A proline in a helix of the putative quinol monooxygenase YgiN lies at the center of the site this nanobody is modelled to cover. All structures and binding effects here are computed rather than measured, so they may be mistaken.

Target sequence: MIHVVAIITTEAGKRAEVLEAFAKIVPLVHAESGCIEYQPVTDADGAGSNQTPLGPDTFIVAEKWASMDELKAHSASDHMAEYARTVKGLIAGRKVHILN

Starting nanobody: EVQLVESGGGVVQPGRSLRLSCAASGFTFDNYVDHWVRQAPGKGLEWIGNIRKDGTTGYNPSLKSLVTISRDDSTNTLYLQMNSLRAEDTAIYYCARVEIDPSDPRKLKISWGKGTLVTVSS

Predicted starting complex, target first:
């Protein structure tokens, strides 16, 4: 079981546009071998003082993969390459944590 | 080429249940995964869940207790059952089919329906 936390910061005001592009590839990712969880998430309402906010220009992709090899195949997929082209210039930063 | 047509949307009172349908027609590869996705007003697309060729389902953890996906292979029709509907479930609901090319598993093709509107309002 590989857990991934991908922290994506967009250019100011671009999060909705990036999330729209991202959401179109989500069904493709869920069809990949080894995909167990793949979900973009943003700040929840109602969490109170326990929450450290991501802010309006950040979202997280919460992922689970059955193996490292399947995660690597995901990163090399055509639909991830197409997504990257679509959002080029809209991403200010990306931090990826690969955990187990 | 597969075509997908959603139906069953409309206005429904909070607390009620609703079943959406997605009729698939045309040519499709044998290996595919069918999905439901929704878009609330002013929000991004939200993946609801899928059903694989063998009938295995997967769900968005936030929606898992509220929805059930099924498919009738004899009519090539995908269903989304939604229970205990709330105003926040108001959205355009889309079905999608991801076909997996039998010659190259990296070749995935997605087809989308045009969506059906569900409005949860009293």
């Amino acid at each position: 079981m590989i857990h991934v936390v991908a922290i994506i910061t967009t250019e100011a005001g671009k999060r909705a546009e990036v999330l729209e592009a991202f959401a179109k590839i989500v069904p493709l990712v869920h069809a990949e071998s080894g995909c167990i969880e793949y979900q973009p998430v943003t700040d929840a309402d109602g969490a109170g003082s326990n929450q450290t906010p991501l802010g309006p220009d950040t979202f997280i992709v919460a992922e689970k993969w059955a193996s490292m090899d399947e995660l690597k195949a995901h990163s090399a997929s055509d639909h991830m390459a197409e997504y990257a082209r679509t959002v080029k210039g809209l991403i200010a930063g990306r931090k990826v944590h690969i955990l187990n | 080429e597969v075509q997908l047509v959603e139906s069953g949307g409309g206005v429904v009172q909070p607390g009620r249940s609703l079943r959406l349908s997605c009729a698939a027609s045309g040519f499709t590869f044998d290996n595919y995964v069918d999905h439901w996705v929704r878009q609330a007003p002013g929000k991004g697309l939200e993946w609801i869940g899928n059903i694989r060729k063998d009938g295995t389902t997967g769900y968005n953890p936030s929606l898992k207790s509220l929805v059930t996906i099924s498919r009738d292979d004899s009519t090539n029709t995908l269903y989304l059952q939604m229970n205990s509907l709330r105003a926040e479930d108001t959205a355009i609901y889309y079905c999608a089919r991801v076909e997996i090319d039998p010659s190259d598993p990296r070749k995935l093709k997605i087809s989308w329906g045009k969506g059906t509107l569900v409005t949860v309002s009293s």

That proline, the target's Pro27, is surrounded by the binder's His35 in CDR1, Val98 and Ile110 in CDR3, and Trp112 in the framework. Each round compares a substitution with the working design, the best version so far.

## Round 1

Does K109I compromise recognition of the target?

Result: No, predicted recognition improves, and K109I joins the working design. Lysine and isoleucine at this CDR3 position both merely graze the target's Leu28, so the contacts do not explain the gain.

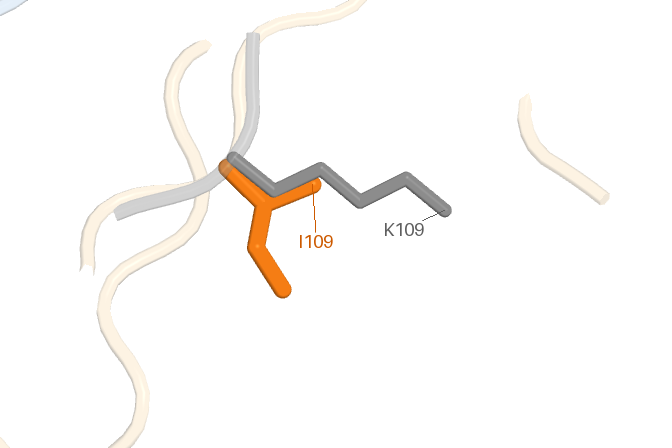
K109I, with the old side chain gray and the new one orange; target residues, blue in other close-ups, are too distant to appear. Throughout, dashed lines are the polar contacts of just the one model drawn; a bond that most other predictions lack is treated as absent in the text.

## Round 2

What's I110T likely to do to binding?

Result: Likely diminish it greatly. The binder's Ile110 rests against the target's Pro27 and Leu28, whereas the threonine variant cannot be placed reliably. A smaller, more polar side chain probably suits this hydrophobic patch poorly.

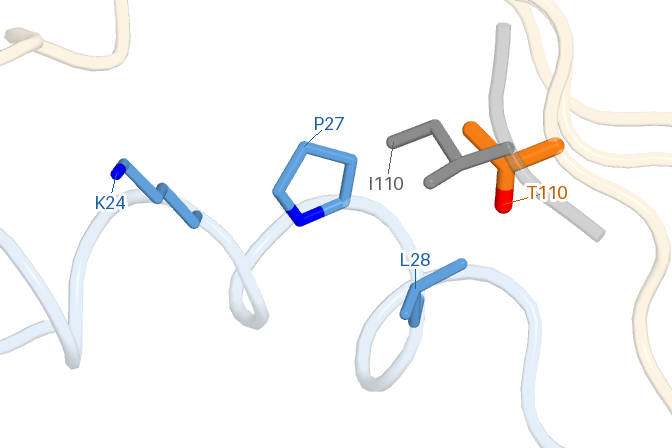
I110T beside the target's Lys24, Pro27 and Leu28.

## Round 3

Suppose V98T were present. Would the nanobody become a poorer binder?

Result: No, it is predicted to be about as good as before, and Val98 stays. Threonine, similar to valine in shape, still meets the target's Leu28 and Ala31 but leaves Pro27. The binder's His35 loses its hydrogen bond to the Pro27 backbone while its Asn50 gains one to the target's His30 backbone, perhaps an even trade.

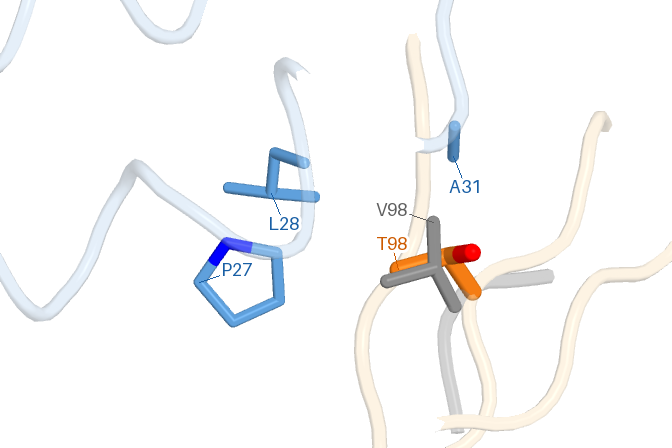
V98T with the target's Pro27, Leu28 and Ala31.

## Round 4

If I110Y were adopted, would it be worth keeping for binding purposes?

Result: No, predicted binding declines sharply. Isoleucine's fit against the target's Pro27 and Leu28 gives way to an uncertain complex. Tyrosine may be too bulky here, and like threonine it brings a hydroxyl toward a nonpolar surface.

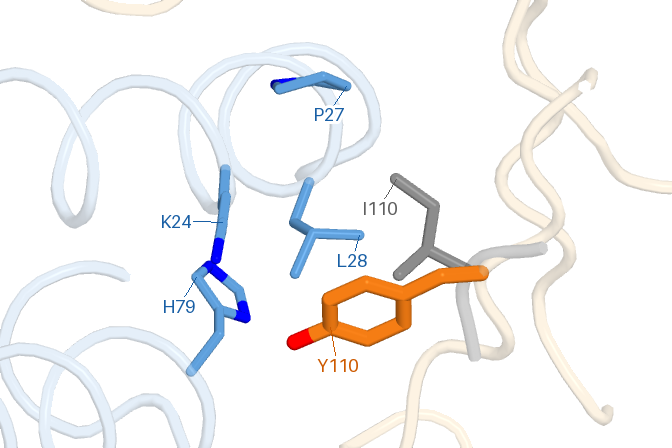
I110Y near the target's Lys24, Pro27, Leu28 and His79.

## Round 5

Does I110V compromise recognition of the target?

Result: Yes, predicted recognition suffers, though less than with threonine or tyrosine. Valine keeps contact with the target's Leu28 but loses Pro27. Isoleucine, which stays, seems to need its extra carbon to span both.

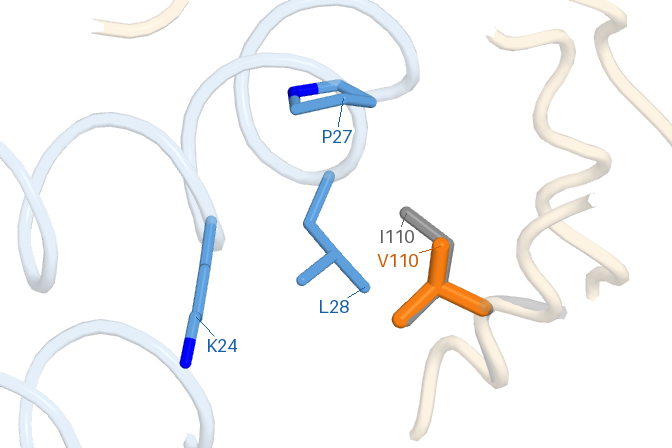
I110V alongside the target's Lys24, Pro27 and Leu28.

## Round 6

What's L108S likely to do to binding?

Result: Likely enhance it, so L108S is carried forward. Leu108 in CDR3 lies against the target's Leu28 and His79, which serine only brushes. Reduced contact does not explain the gain, although a small polar residue might suit the loop better.

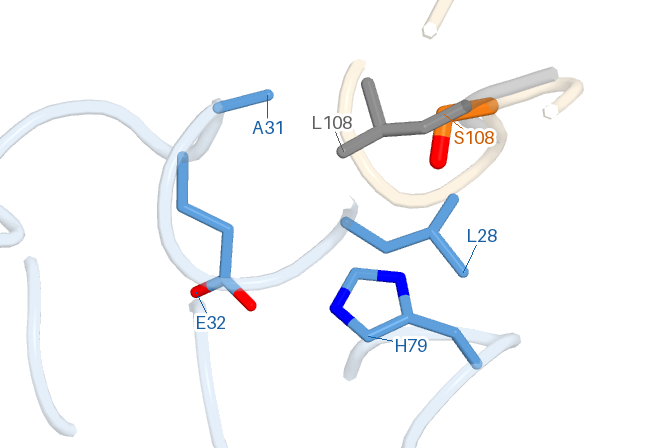
L108S with the target's Leu28, Ala31, Glu32 and His79.

## Round 7

Suppose V98F were present. Would the nanobody become a poorer binder?

Result: Yes, a far poorer one is predicted. The binder's Val98 nestles among the target's Pro27, Leu28 and Ala31, and no dependable arrangement emerges with phenylalanine. The ring probably needs more room than the helix leaves.

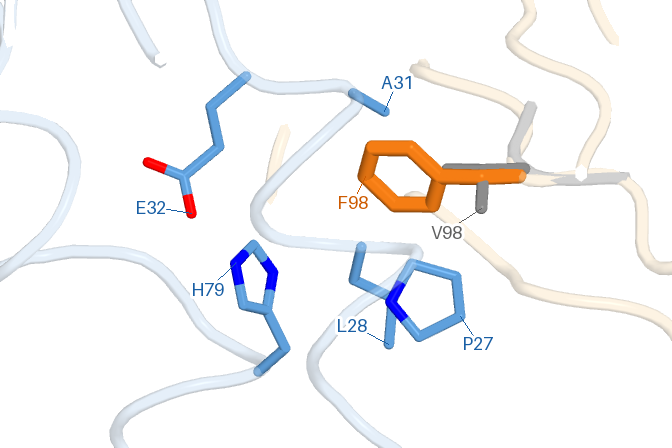
V98F overlaid on the working design's pose, with the target's Pro27, Leu28, Ala31, Glu32 and His79.

## Round 8

If R52I were adopted, would it be worth keeping?

Result: No, modelled binding falls steeply. Arg52 in CDR2 hydrogen-bonds to the backbone of the target's His30. Isoleucine's side chain cannot donate that bond, which may be why the variant has no convincing placement.

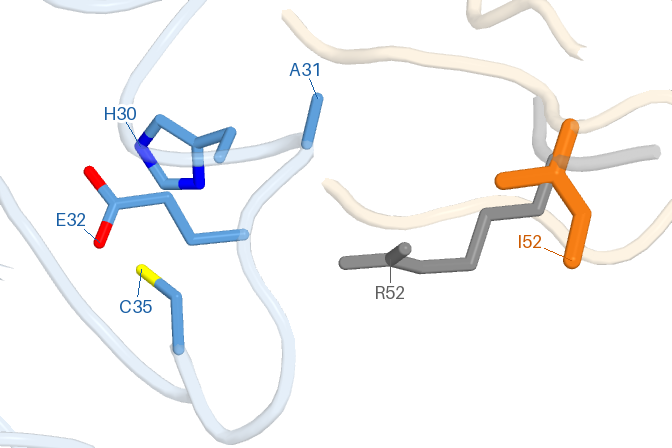
R52I near the target's His30, Ala31, Glu32 and Cys35.

## Round 9

Does V33D compromise recognition of the target?

Result: No, predicted recognition is essentially unaffected, and Val33 remains. Both side chains at this CDR1 position contact the target's Ala31. Tolerance of a charge suggests a partly exposed spot.

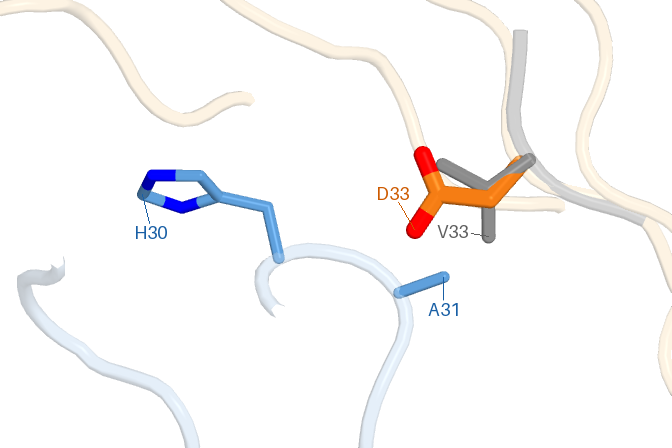
V33D beside the target's His30 and Ala31.

## Round 10

What's H35Y likely to do to binding?

Result: Likely diminish it severely. The binder's His35 touches the target's Pro27 and His30 and hydrogen-bonds to the Pro27 backbone. With tyrosine the complex becomes uncertain, plausibly because the longer side chain cannot fit while making that bond.

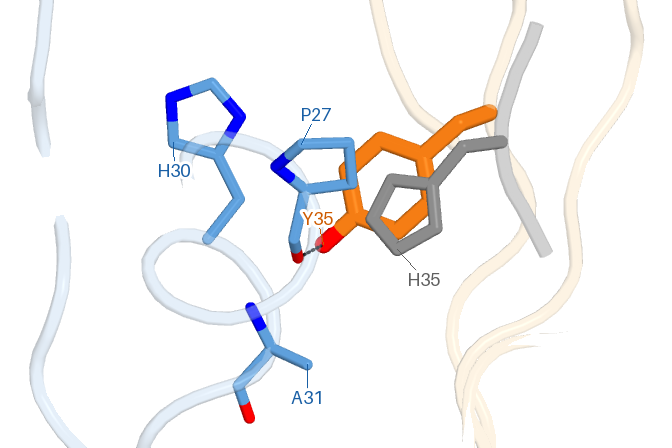
H35Y with the target's Pro27, His30 and Ala31.

## Round 11

Suppose V98I were present. Would the nanobody become a poorer binder?

Result: Yes, it is expected to be much poorer. Valine fits against the target's Pro27, Leu28 and Ala31, yet adding just one carbon leaves no trustworthy binding geometry. The space appears tightly limited.

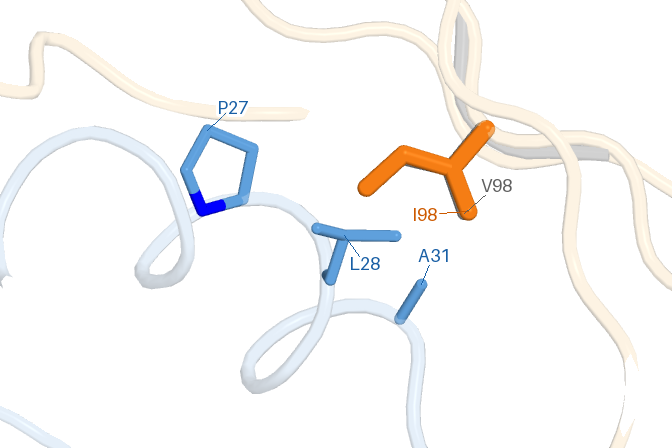
V98I superimposed on the working design's pose, with the target's Pro27, Leu28 and Ala31.

## Round 12

If V98Q were adopted, would it be worth keeping?

Result: No, computed binding declines heavily. Valine's seat on the target's Pro27, Leu28 and Ala31 has no reliable counterpart with glutamine. Since polar threonine is tolerated, size is a likelier obstacle than polarity.

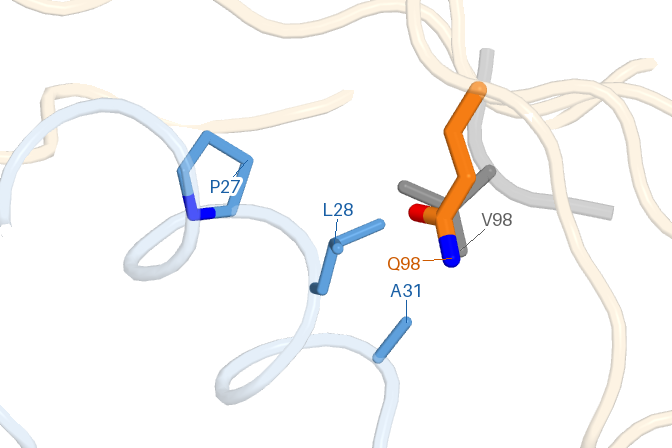
V98Q facing the target's Pro27, Leu28 and Ala31.

## Round 13

Does R52A compromise recognition of the target?

Result: Yes, predicted recognition is badly compromised. Alanine removes the group that bonds to the target's His30 backbone, and the nanobody's placement becomes doubtful. Together with R52I, this points to a need for arginine's reach and hydrogen bonding.

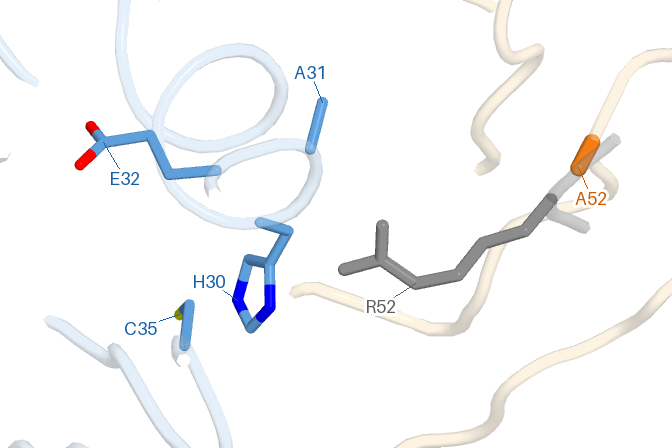
R52A with the target's His30, Ala31, Glu32 and Cys35.

## Round 14

What's G58K likely to do to binding?

Result: Likely enhance it, and G58K enters the working design. Gly58 in CDR2 makes no consistent target contact. Lysine lies against the target's His30 and hydrogen-bonds both to it and to the backbone of the target's Cys35. Its long chain and terminal amine probably help by extending the interface to the loop beyond the helix.

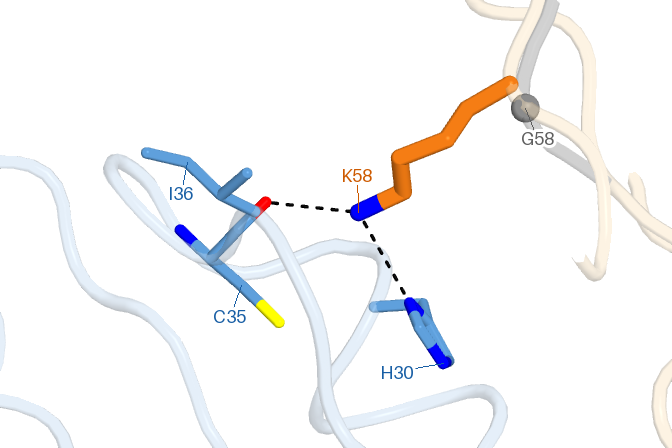
G58K beside the target's His30, Cys35 and Ile36.

## Round 15

Suppose S103A were present. Would the nanobody become a poorer binder?

Result: No, it is modelled as about equally good, and Ser103 is retained. Neither residue at this CDR3 position engages the target consistently, so the hydroxyl seems to matter little.

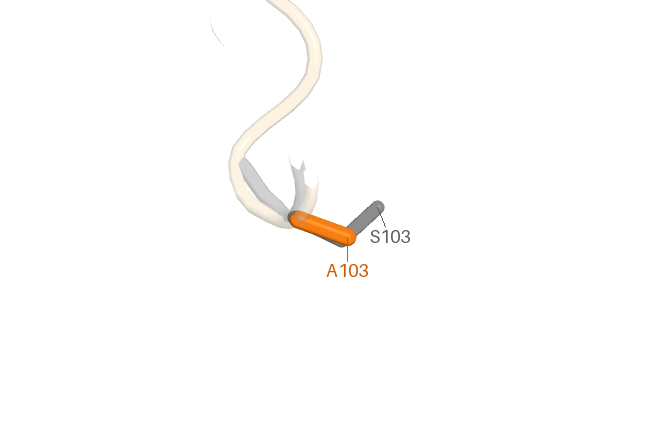
S103A, with no target residue near enough to show.

## Round 16

If H35R were adopted, would it be worth keeping?

Result: No, predicted binding drops sharply. Histidine sits against the target's Pro27 and bonds to its backbone, whereas arginine yields no credible complex. Like tyrosine, arginine can donate hydrogen bonds, so histidine's compact shape probably matters too.

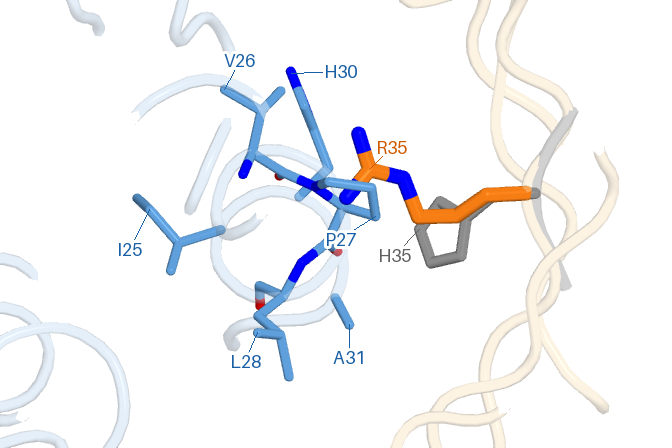
H35R laid onto the working design's pose, with target residues including Val26, Pro27, His30 and Ala31.

## Round 17

Does V33T compromise recognition of the target?

Result: No, computed recognition is about the same, and Val33 again stays. Threonine preserves the contact with the target's Ala31. The binder's His35 loses its hydrogen bond to the target's Pro27 backbone, suggesting that this bond alone is not decisive.

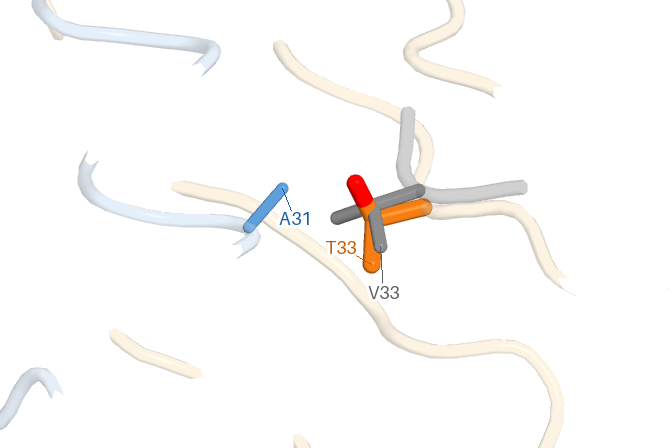
V33T next to the target's Ala31.

## Round 18

What's N50I likely to do to binding?

Result: Likely diminish it greatly. Asn50 in CDR2 hydrogen-bonds to the backbone of the target's His30, a residue isoleucine hardly reaches. The binder's Arg52 also loses its bonds to the target backbone at His30 and Ala31, and framework Trp47 leaves Pro27, although Trp112 gains contact with the target's Lys24. Asparagine, which is kept, may help hold its neighbors against the helix.

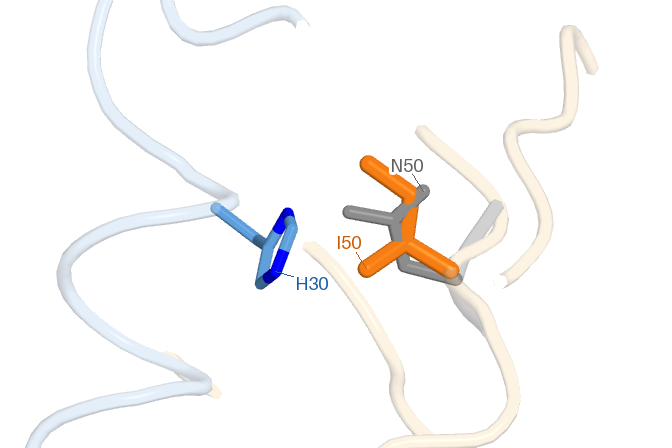
N50I beside the target's His30.

## What the target wants

The best design carries G58K + L108S + K109I. It is predicted to bind far better than the starting nanobody, and its interface is modelled with confidence.

Final sequence: EVQLVESGGGVVQPGRSLRLSCAASGFTFDNYVDHWVRQAPGKGLEWIGNIRKDGTTKYNPSLKSLVTISRDDSTNTLYLQMNSLRAEDTAIYYCARVEIDPSDPRKSIISWGKGTLVTVSS

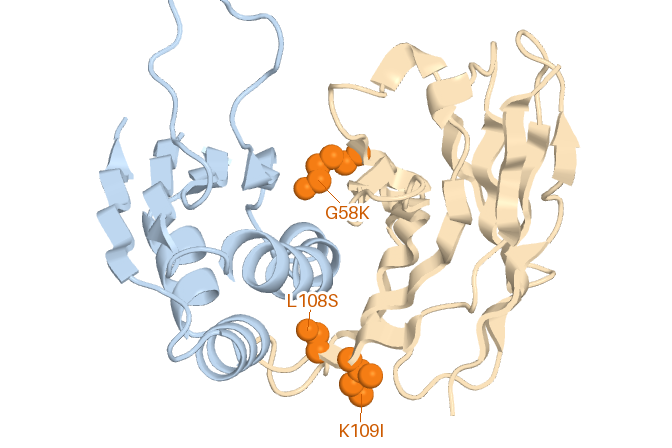
The final complex, with the target pale blue, the binder pale orange and the side chains of G58K + L108S + K109I as orange spheres.

The predictions favor closely sized side chains over the target's Pro27, Leu28 and Ala31. On the binder, that means isoleucine at 110, histidine at 35, and valine or the similarly small threonine at 98. Framework Leu45, Trp47 and Trp112 add contact along the helix, and the binder's Arg106 forms a backbone-to-backbone hydrogen bond with the target's Asp78, though no substitution tests these positions.

Around the target's His30, the predictions favor hydrogen-bond donors from CDR2: Asn50, Arg52 and Lys58. They also prefer Ser108 and Ile109 in CDR3, for reasons the contacts leave open, while binder positions 33 and 103 tolerate the substitutions tried. They weigh against enlarging binder residues 35 or 98, shortening Ile110 or making it polar or aromatic, and replacing Asn50 or Arg52 with nonpolar side chains.